Target, an Mth938-like domain-containing protein from Pseudomonadota: MKYNLEQAPTIHTVHSFGWDSVRIGASLQLRSFIVTPDALYADWSAQVGVPLTSEDLAPLQKLGADIILIGTGPEQCLPDMAPFRAFVDRGQSIEFMSSTAACRTYNILAIEQRKVAAGIILPLGMKP

Starting minibinder: GRFADALRDEDLSLEEFRALLRVLIKLFSKSSGEGSVSHRVITSMLAEVRDAIKNGKDPSDAVEEFREEYVEVVDEIFERQ

In silico complex, binder last:
């Protein structure tokens, strides 16, 4: 029998999304979350319309990714930059975009085996 | 390359396209250092799209006008590194 017939790495990628949900593999996210290729962290504290704090960002900073994506909800929202100085001081790249854009960009980077982390704020759109 | 193929996705909105391009610029800068010729070229291209929009061009038309040029530059930078 072949040892390790199934491929490693099995990585977390966005399989599908709707206006208020994101499917990561078999797991459906209905609340804001953090994802890396290696791990999924449900229940991220960030919310649409609430300024991101250093406490919101600390989990992302600790992951050690080369580039960090923040999906800010239905539309791109550029935050106050004060909480993000720690990222700049450590040479970590952080980018803000709509949550849909973050999901798509995250997948591209993850599939290319880049050190990416994404914090995705839900919902992704307006209720239909 | 996969990055170039992602930028060719005609289903991307203008904001999604620009977001992906900004991320690719930063990823390239970490590999080659900020201030490289390629980084400045891509940054200048993003500025041109922004300026066209400020001057009244439809955002989708502005992106489409420059899309293949951006794809070629990204392909050259990332697929030949």
């Amino acid at each position: 029998m072949k040892y390790n017939l199934e491929q490693a790495p099995t990585i977390h990628t966005v399989h599908s999304f709707g206006w208020d949900s994101v499917r990561i593999g078999a797991s459906l996210q209905l609340r804001s979350f953090i994802v890396t290729p290696d791990a999924l962290y449900a229940d991220w504290s960030a919310q649409v319309g609430v300024p991101l704090t250093s406490e919101d960002l600390a989990p992302l900073q600790k992951l050690g990714a080369d580039i960090i994506l923040i999906g800010t909800g239905p539309e791109q929202c550029l935050p106050d930059m004060a909480p993000f100085r720690a990222f700049v001081d450590r040479g970590q790249s952080i980018e803000f975009m709509s949550s849909t854009a973050a999901c798509r960009t995250y997948n591209i980077l993850a599939i290319e085996q880049r050190k990416v982390a994404a914090g995705i704020i839900l919902p992704l759109g307006m209720k239909p | 390359g996969r990055f170039a193929d992602a930028l060719r996705d005609e289903d991307l909105s203008l904001e999604e396209f620009r977001a992906l391009l900004r991320v690719l610029i930063k990823l390239f800068s970490k590999s080659s250092g900020e201030g490289s010729v390629s980084h400045r070229v891509i940054t200048s291209m993003l500025a041109e799209v922004r300026d066209a929009i400020k001057n009244g061009k439809d955002p989708s038309d502005a992106v489409e006008e420059f899309r293949e040029e951006y794809v070629e530059v990204v392909d050259e930078i990332f697929e030949r590194q």

All structures described here were modeled, so every effect on binding is a prediction rather than a measurement.

## Variant 1

A6L+R22N+L27F altered three contact residues of the starting binder. A6, in helix 1, touched target I108. In helix 2, R22 formed a salt bridge with target E95 and a hydrogen bond to the F96 backbone, while L27 lay against target R114.

The combination was predicted to be deleterious, and the starting design was retained. The variant could not be placed reliably on the target. Asparagine is too short and uncharged to replace arginine's salt bridge, but the two bulkier residues may also have contributed.

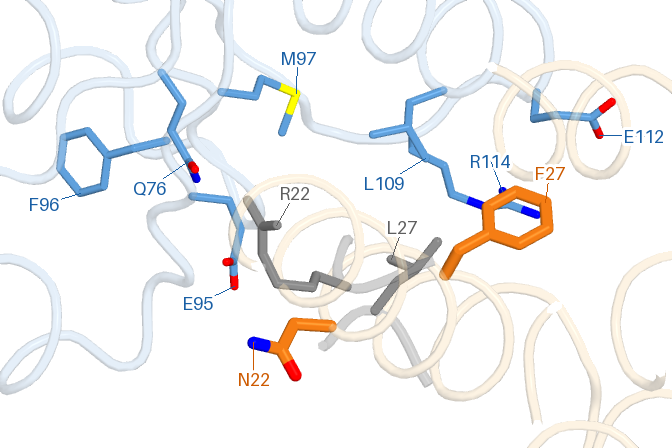
R22N and L27F near target E95, F96 and R114, with old side chains in gray, new ones in orange and target residues in blue. These views use one predicted model apiece and draw its polar contacts as dashes; the text goes by what most predictions agree on, which may be fewer bonds.

## Variant 2

E10Q+D11G+V63S changed binder E10 in helix 1 and two loop residues. D11 grazed target R104, while E10 and V63 made no consistent contact.

These swaps were expected to help and were carried forward. Q10 made a backbone hydrogen bond to target R104, G11 still only grazed it, and S63 stayed off the interface. Binder E16 gained a hydrogen bond to target T100, and L7 contacted target I108, which binder A6 had released. Glycine may have let the loop settle differently, although no swap was tested alone.

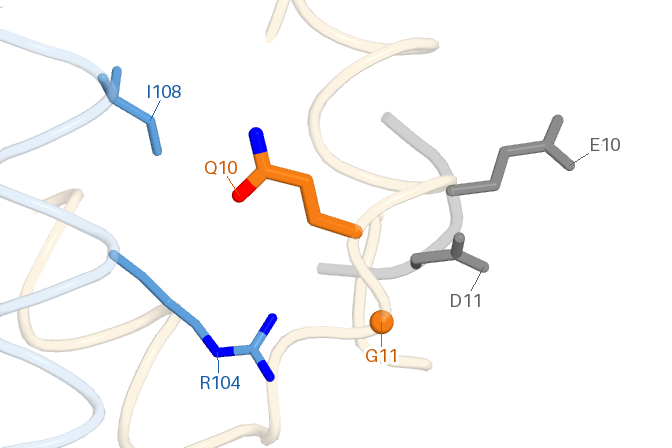
E10Q and D11G beside target R104 and I108.

## Variant 3

L12M+S44R replaced a binder loop leucine that rested on target R104 and a helix 3 serine outside the interface.

The pair was predicted to boost binding greatly and became part of the best design so far. M12 reached target T105 and I108 as well as R104, and binder Q10 closed against R104. R44 formed no lasting contact. Methionine's flexible, unbranched chain plausibly fitted the target helix better, though an indirect effect of R44 could not be excluded.

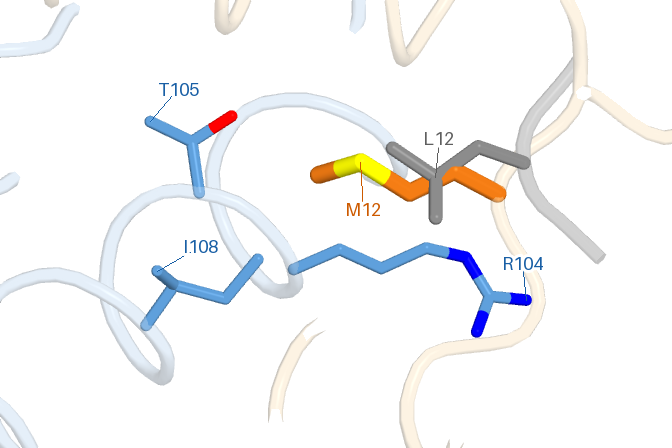
L12M with target R104, T105 and I108.

## Variant 4

L20F+I77V enlarged binder L20, which touched target T105 from helix 2, and shortened I77, a helix 4 residue away from the target.

The change was expected to hurt and was dropped. F20 added a contact with target I108, but binder M12 lost both T105 and I108, and binder F3 lost its backbone hydrogen bond to target E112. The ring appeared to take over methionine's contacts, while V77 may have loosened the binder's own packing.

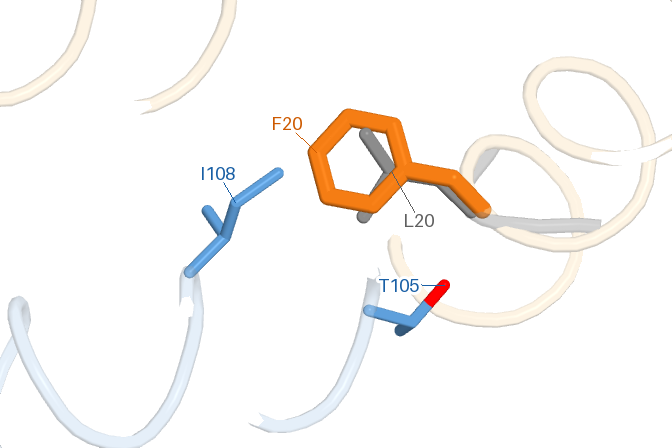
L20F with target T105 and I108.

## Variant 5

In A6L+G56A, binder A6 had been touching target I111, and loop residue G56 had no partner on the target.

The swaps were predicted to diminish binding sharply and were discarded. Neither new residue held a target contact, and helix 1 lost the links from R2, F3 and Q10 to target I111, E112 and R104, respectively. Leucine may have been too large for this helix to sit closely, or alanine may have strained the loop.

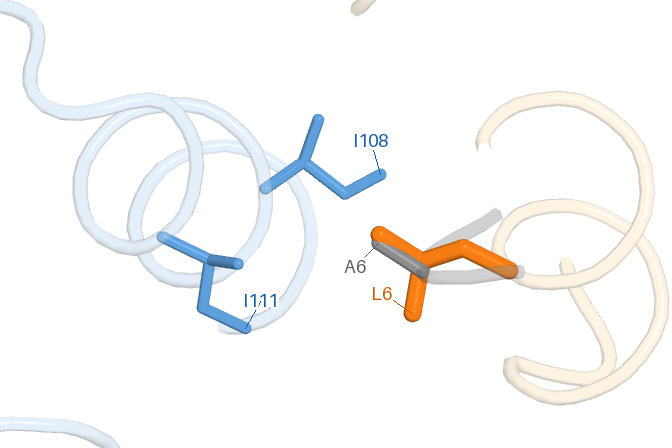
A6L near target I108 and I111.

## Variant 6

Q10K+E16D+F78L changed three well-connected binder residues. Q10 touched target R104, N107 and I108. E16, in helix 2, hydrogen-bonded to target T100, touched A101 and formed a salt bridge with R104. F78, in helix 4, lay against target E112 and R114.

This set was predicted to be strongly deleterious and was not kept. K10 and L78 lost their hold on the target, and D16 retained only A101. Aspartate probably lacked glutamate's reach despite sharing its charge, and target R104 may have repelled the lysine.

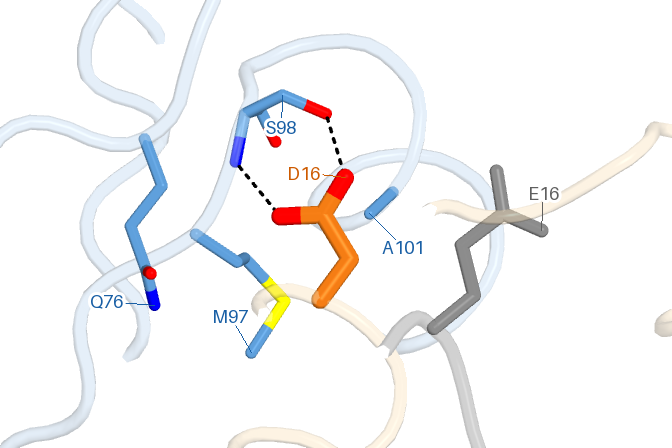
E16D with target M97, S98 and A101.

## Variant 7

F3T+L20F replaced binder F3, which touched target I108 and made a backbone hydrogen bond to E112, along with L20, which touched target T105.

The pair was predicted to be beneficial and was adopted. T3 hydrogen-bonded to target E112, its hydroxyl being a suitable partner for a carboxylate. F20 again took over target T105 and I108 from binder M12. Since L20F had fared worse alongside I77V, its value may have depended on context, perhaps on removing the other phenylalanine near I108.

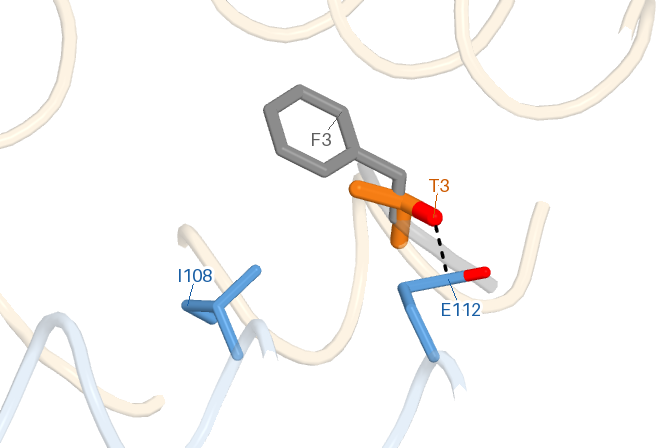
F3T with target I108 and E112.

## Variant 8

A6G+F78I trimmed binder A6, now only brushing target I108 and I111, and removed the ring that lay against target E112 and R114.

The swaps were expected to hurt substantially, so the best design so far stood. No dependable binding position emerged. Glycine may have destabilized helix 1, and isoleucine probably could not cover the long target side chains as a flat ring did.

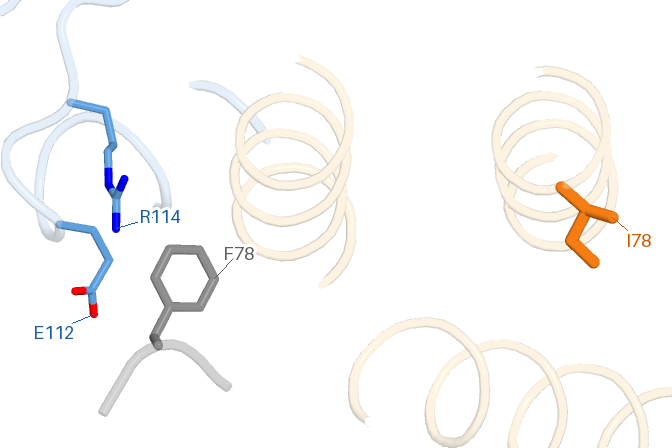
F78I with target E112 and R114.

## Variant 9

I42G+D58P changed a helix 3 residue and a loop residue of the binder, neither in sustained contact with the target.

Binding was predicted to diminish markedly, and the variant was rejected. Both positions stayed off the interface. Binder F78 lost target E112, but other contacts formed, including binder V41 with target R114, so contacts alone did not explain the result. A glycine within a helix or a rigid proline may have disturbed the fold.

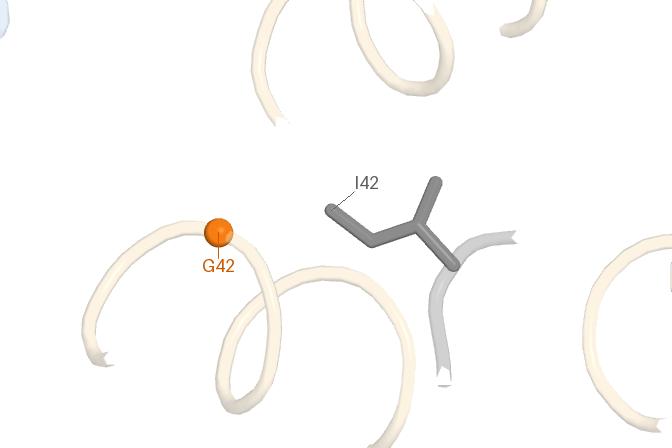
I42G, with no target residue near enough to be drawn.

## Variant 10

L7Y+R22Y+L24G replaced binder L7, which touched target I108, and L24, which grazed target L109. It also removed R22, which bonded to target Q76, E95 and the F96 backbone.

The combination was predicted to be highly deleterious and was set aside. Its placement on the target was uncertain. Loss of the arginine's charge pairing, crowding by Y7 and weakening of helix 2 by glycine were all plausible causes.

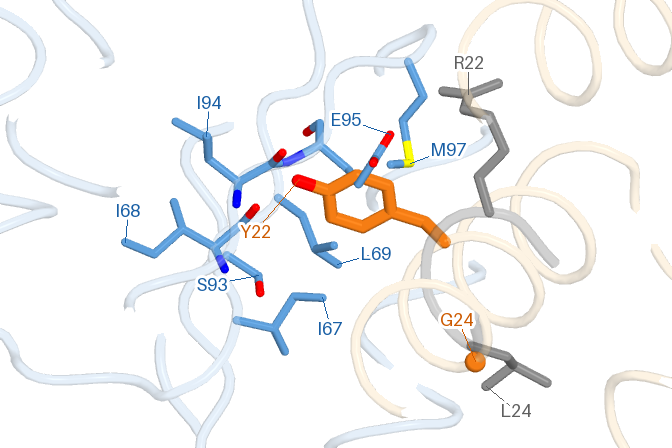
R22Y and L24G near target I67, L69, E95 and M97.

## Variant 11

R2K+A6T made two modest changes in binder helix 1. R2 touched target I111 and formed a salt bridge with E112, while A6 lightly met target I108 and I111.

These swaps were expected to hurt and were not retained. T6 settled against target I111, but K2 only skimmed it and lacked the salt bridge. Binder Q10 also lost target I108. Lysine probably could not reproduce the reach and geometry of arginine's guanidinium group.

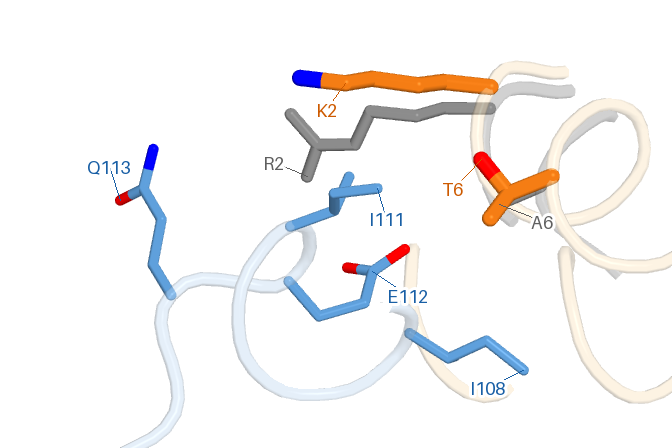
R2K and A6T with target I108, I111 and E112.

## Variant 12

A6K+F20I+L27D changed the binder's small helix 1 alanine, the phenylalanine against target T105 and I108, and the leucine against target R114.

The set was predicted to diminish binding severely and was dropped. The binder adopted a different pose, with K6 disengaged and I20 moved to target M97. D27 touched target L109 and formed a salt bridge with R114, but this apparently did not offset the lost hydrophobic fit.

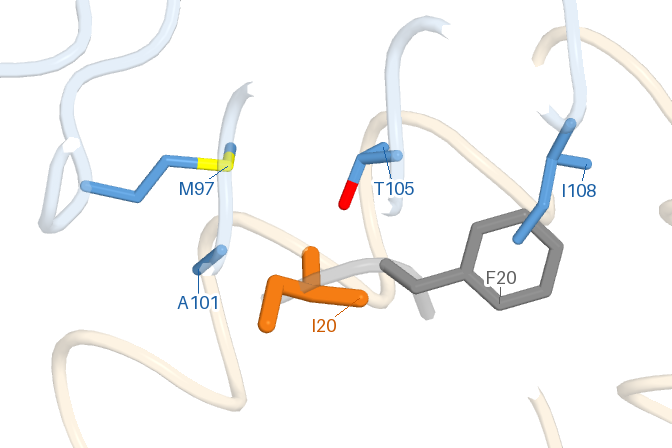
F20I with target M97, T105 and I108.

## Variant 13

E16Y+F78H replaced the binder glutamate that engaged target T100, A101 and R104 and the phenylalanine beside target E112 and R114.

A strongly deleterious effect was predicted, leaving the best design so far unchanged. The modeled complex was too uncertain to assign contacts. Tyrosine cannot form the salt bridge to R104, and the smaller, more polar histidine may have packed less well.

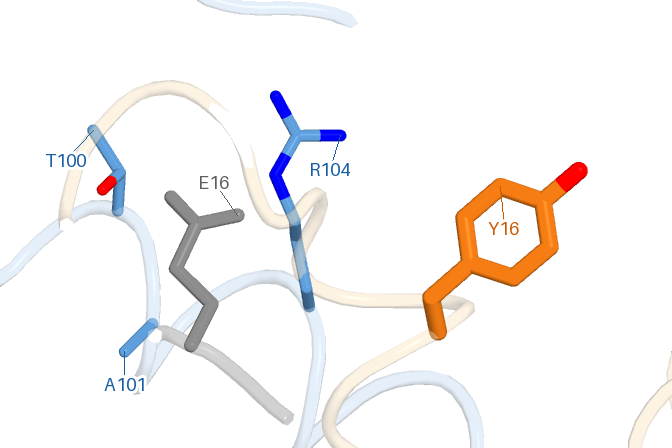
E16Y with target T100, A101 and R104.

## Variant 14

T3K+L7V+F20S removed binder T3's hydroxyl, its residue being hydrogen-bonded to target E112, and shrank L7 and F20, which both touched target I108.

The swaps were expected to hurt greatly and were discarded. No reliable binding arrangement was found. Valine and serine probably left I108 poorly covered, and any attraction between the lysine and E112 did not appear to compensate.

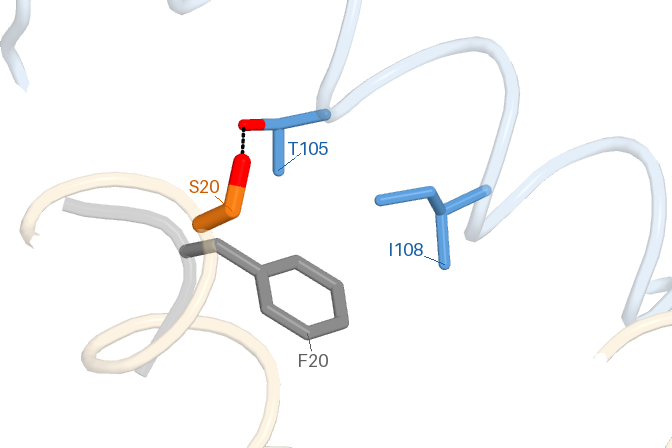
F20S with target T105 and I108.

## Variant 15

A6L+L27W+F78S enlarged binder A6, near target I108 and I111, and L27, against target R114. It also shortened F78, which shared R114 and touched E112.

This combination was predicted to be severely deleterious and was rejected. The binder had no well-defined position on the target. Added bulk at 6 or 27 may have obstructed the fit, while serine offered little surface to replace the ring.

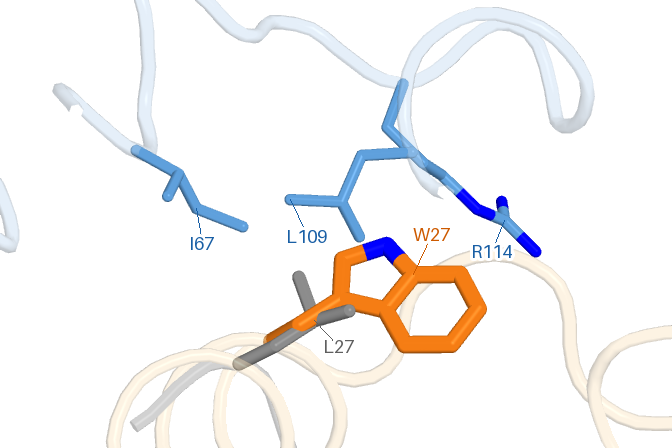
L27W with target I67, L109 and R114.

## Variant 16

Q10M+F20L replaced binder Q10, which touched target R104, N107 and I108, and restored leucine at position 20, beside target T105 and I108.

The pair was predicted to diminish binding and was not adopted. L20 kept both contacts, and M10 kept the backbone hydrogen bond to target R104 but lost N107. Binder R2 and R22 lost their bonds to target E112 and Q76, respectively. Glutamine's amide may have suited the polar N107 better, though the smaller residue at 20 could also have mattered.

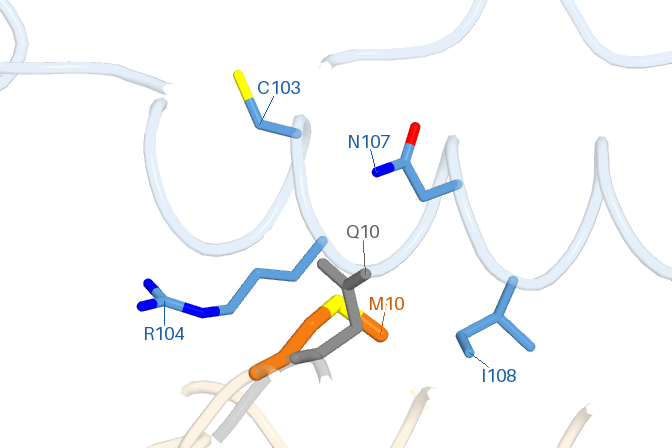
Q10M with target R104, N107 and I108.

## Overall best design

Variant 7 was the best overall, carrying F3T+E10Q+D11G+L12M+L20F+S44R+V63S. It was predicted to bind far better than the starting design, with a confidently modeled interface.

Final sequence: GRTADALRDQGMSLEEFRAFLRVLIKLFSKSSGEGSVSHRVITRMLAEVRDAIKNGKDPSDASEEFREEYVEVVDEIFERQ

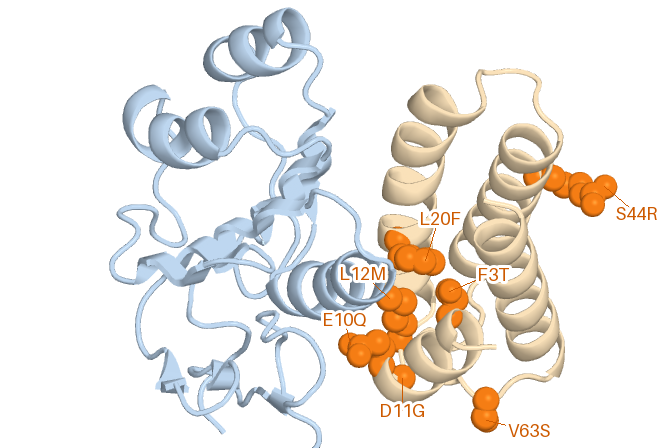
The final complex, with the target in pale blue, the binder in pale orange and side chains that differ from the start as orange spheres.

## What the predictions favor

Because swaps were always made in groups, preferences at single positions remain inferences. The predictions favored hydrophobic cover of the target helix around R104, T105 and I108, supplied by binder L7, M12 and F20, with polar Q10 alongside target N107. Binder A19 and V23, never varied, extended this nonpolar surface onto the target strands at M97, I67 and L69. Binder L27 and aromatic F78 lay against target R114.

Around these contacts, the favored design paired long, charged side chains with opposite charges: binder R2 with target E112, E16 with target R104, and R22 and the unvaried K26 with target E95. Binder T3 added a hydrogen bond to target E112, and R22, K26 and K30 bonded to the target backbone.

The predictions argued against shortening or neutralizing the salt-bridging residues, removing the ring at binder position 78, replacing alanine at 6, and putting aromatic bulk or a negative charge at 27. They also disfavored variants that introduced glycine into a binder helix, even away from the interface.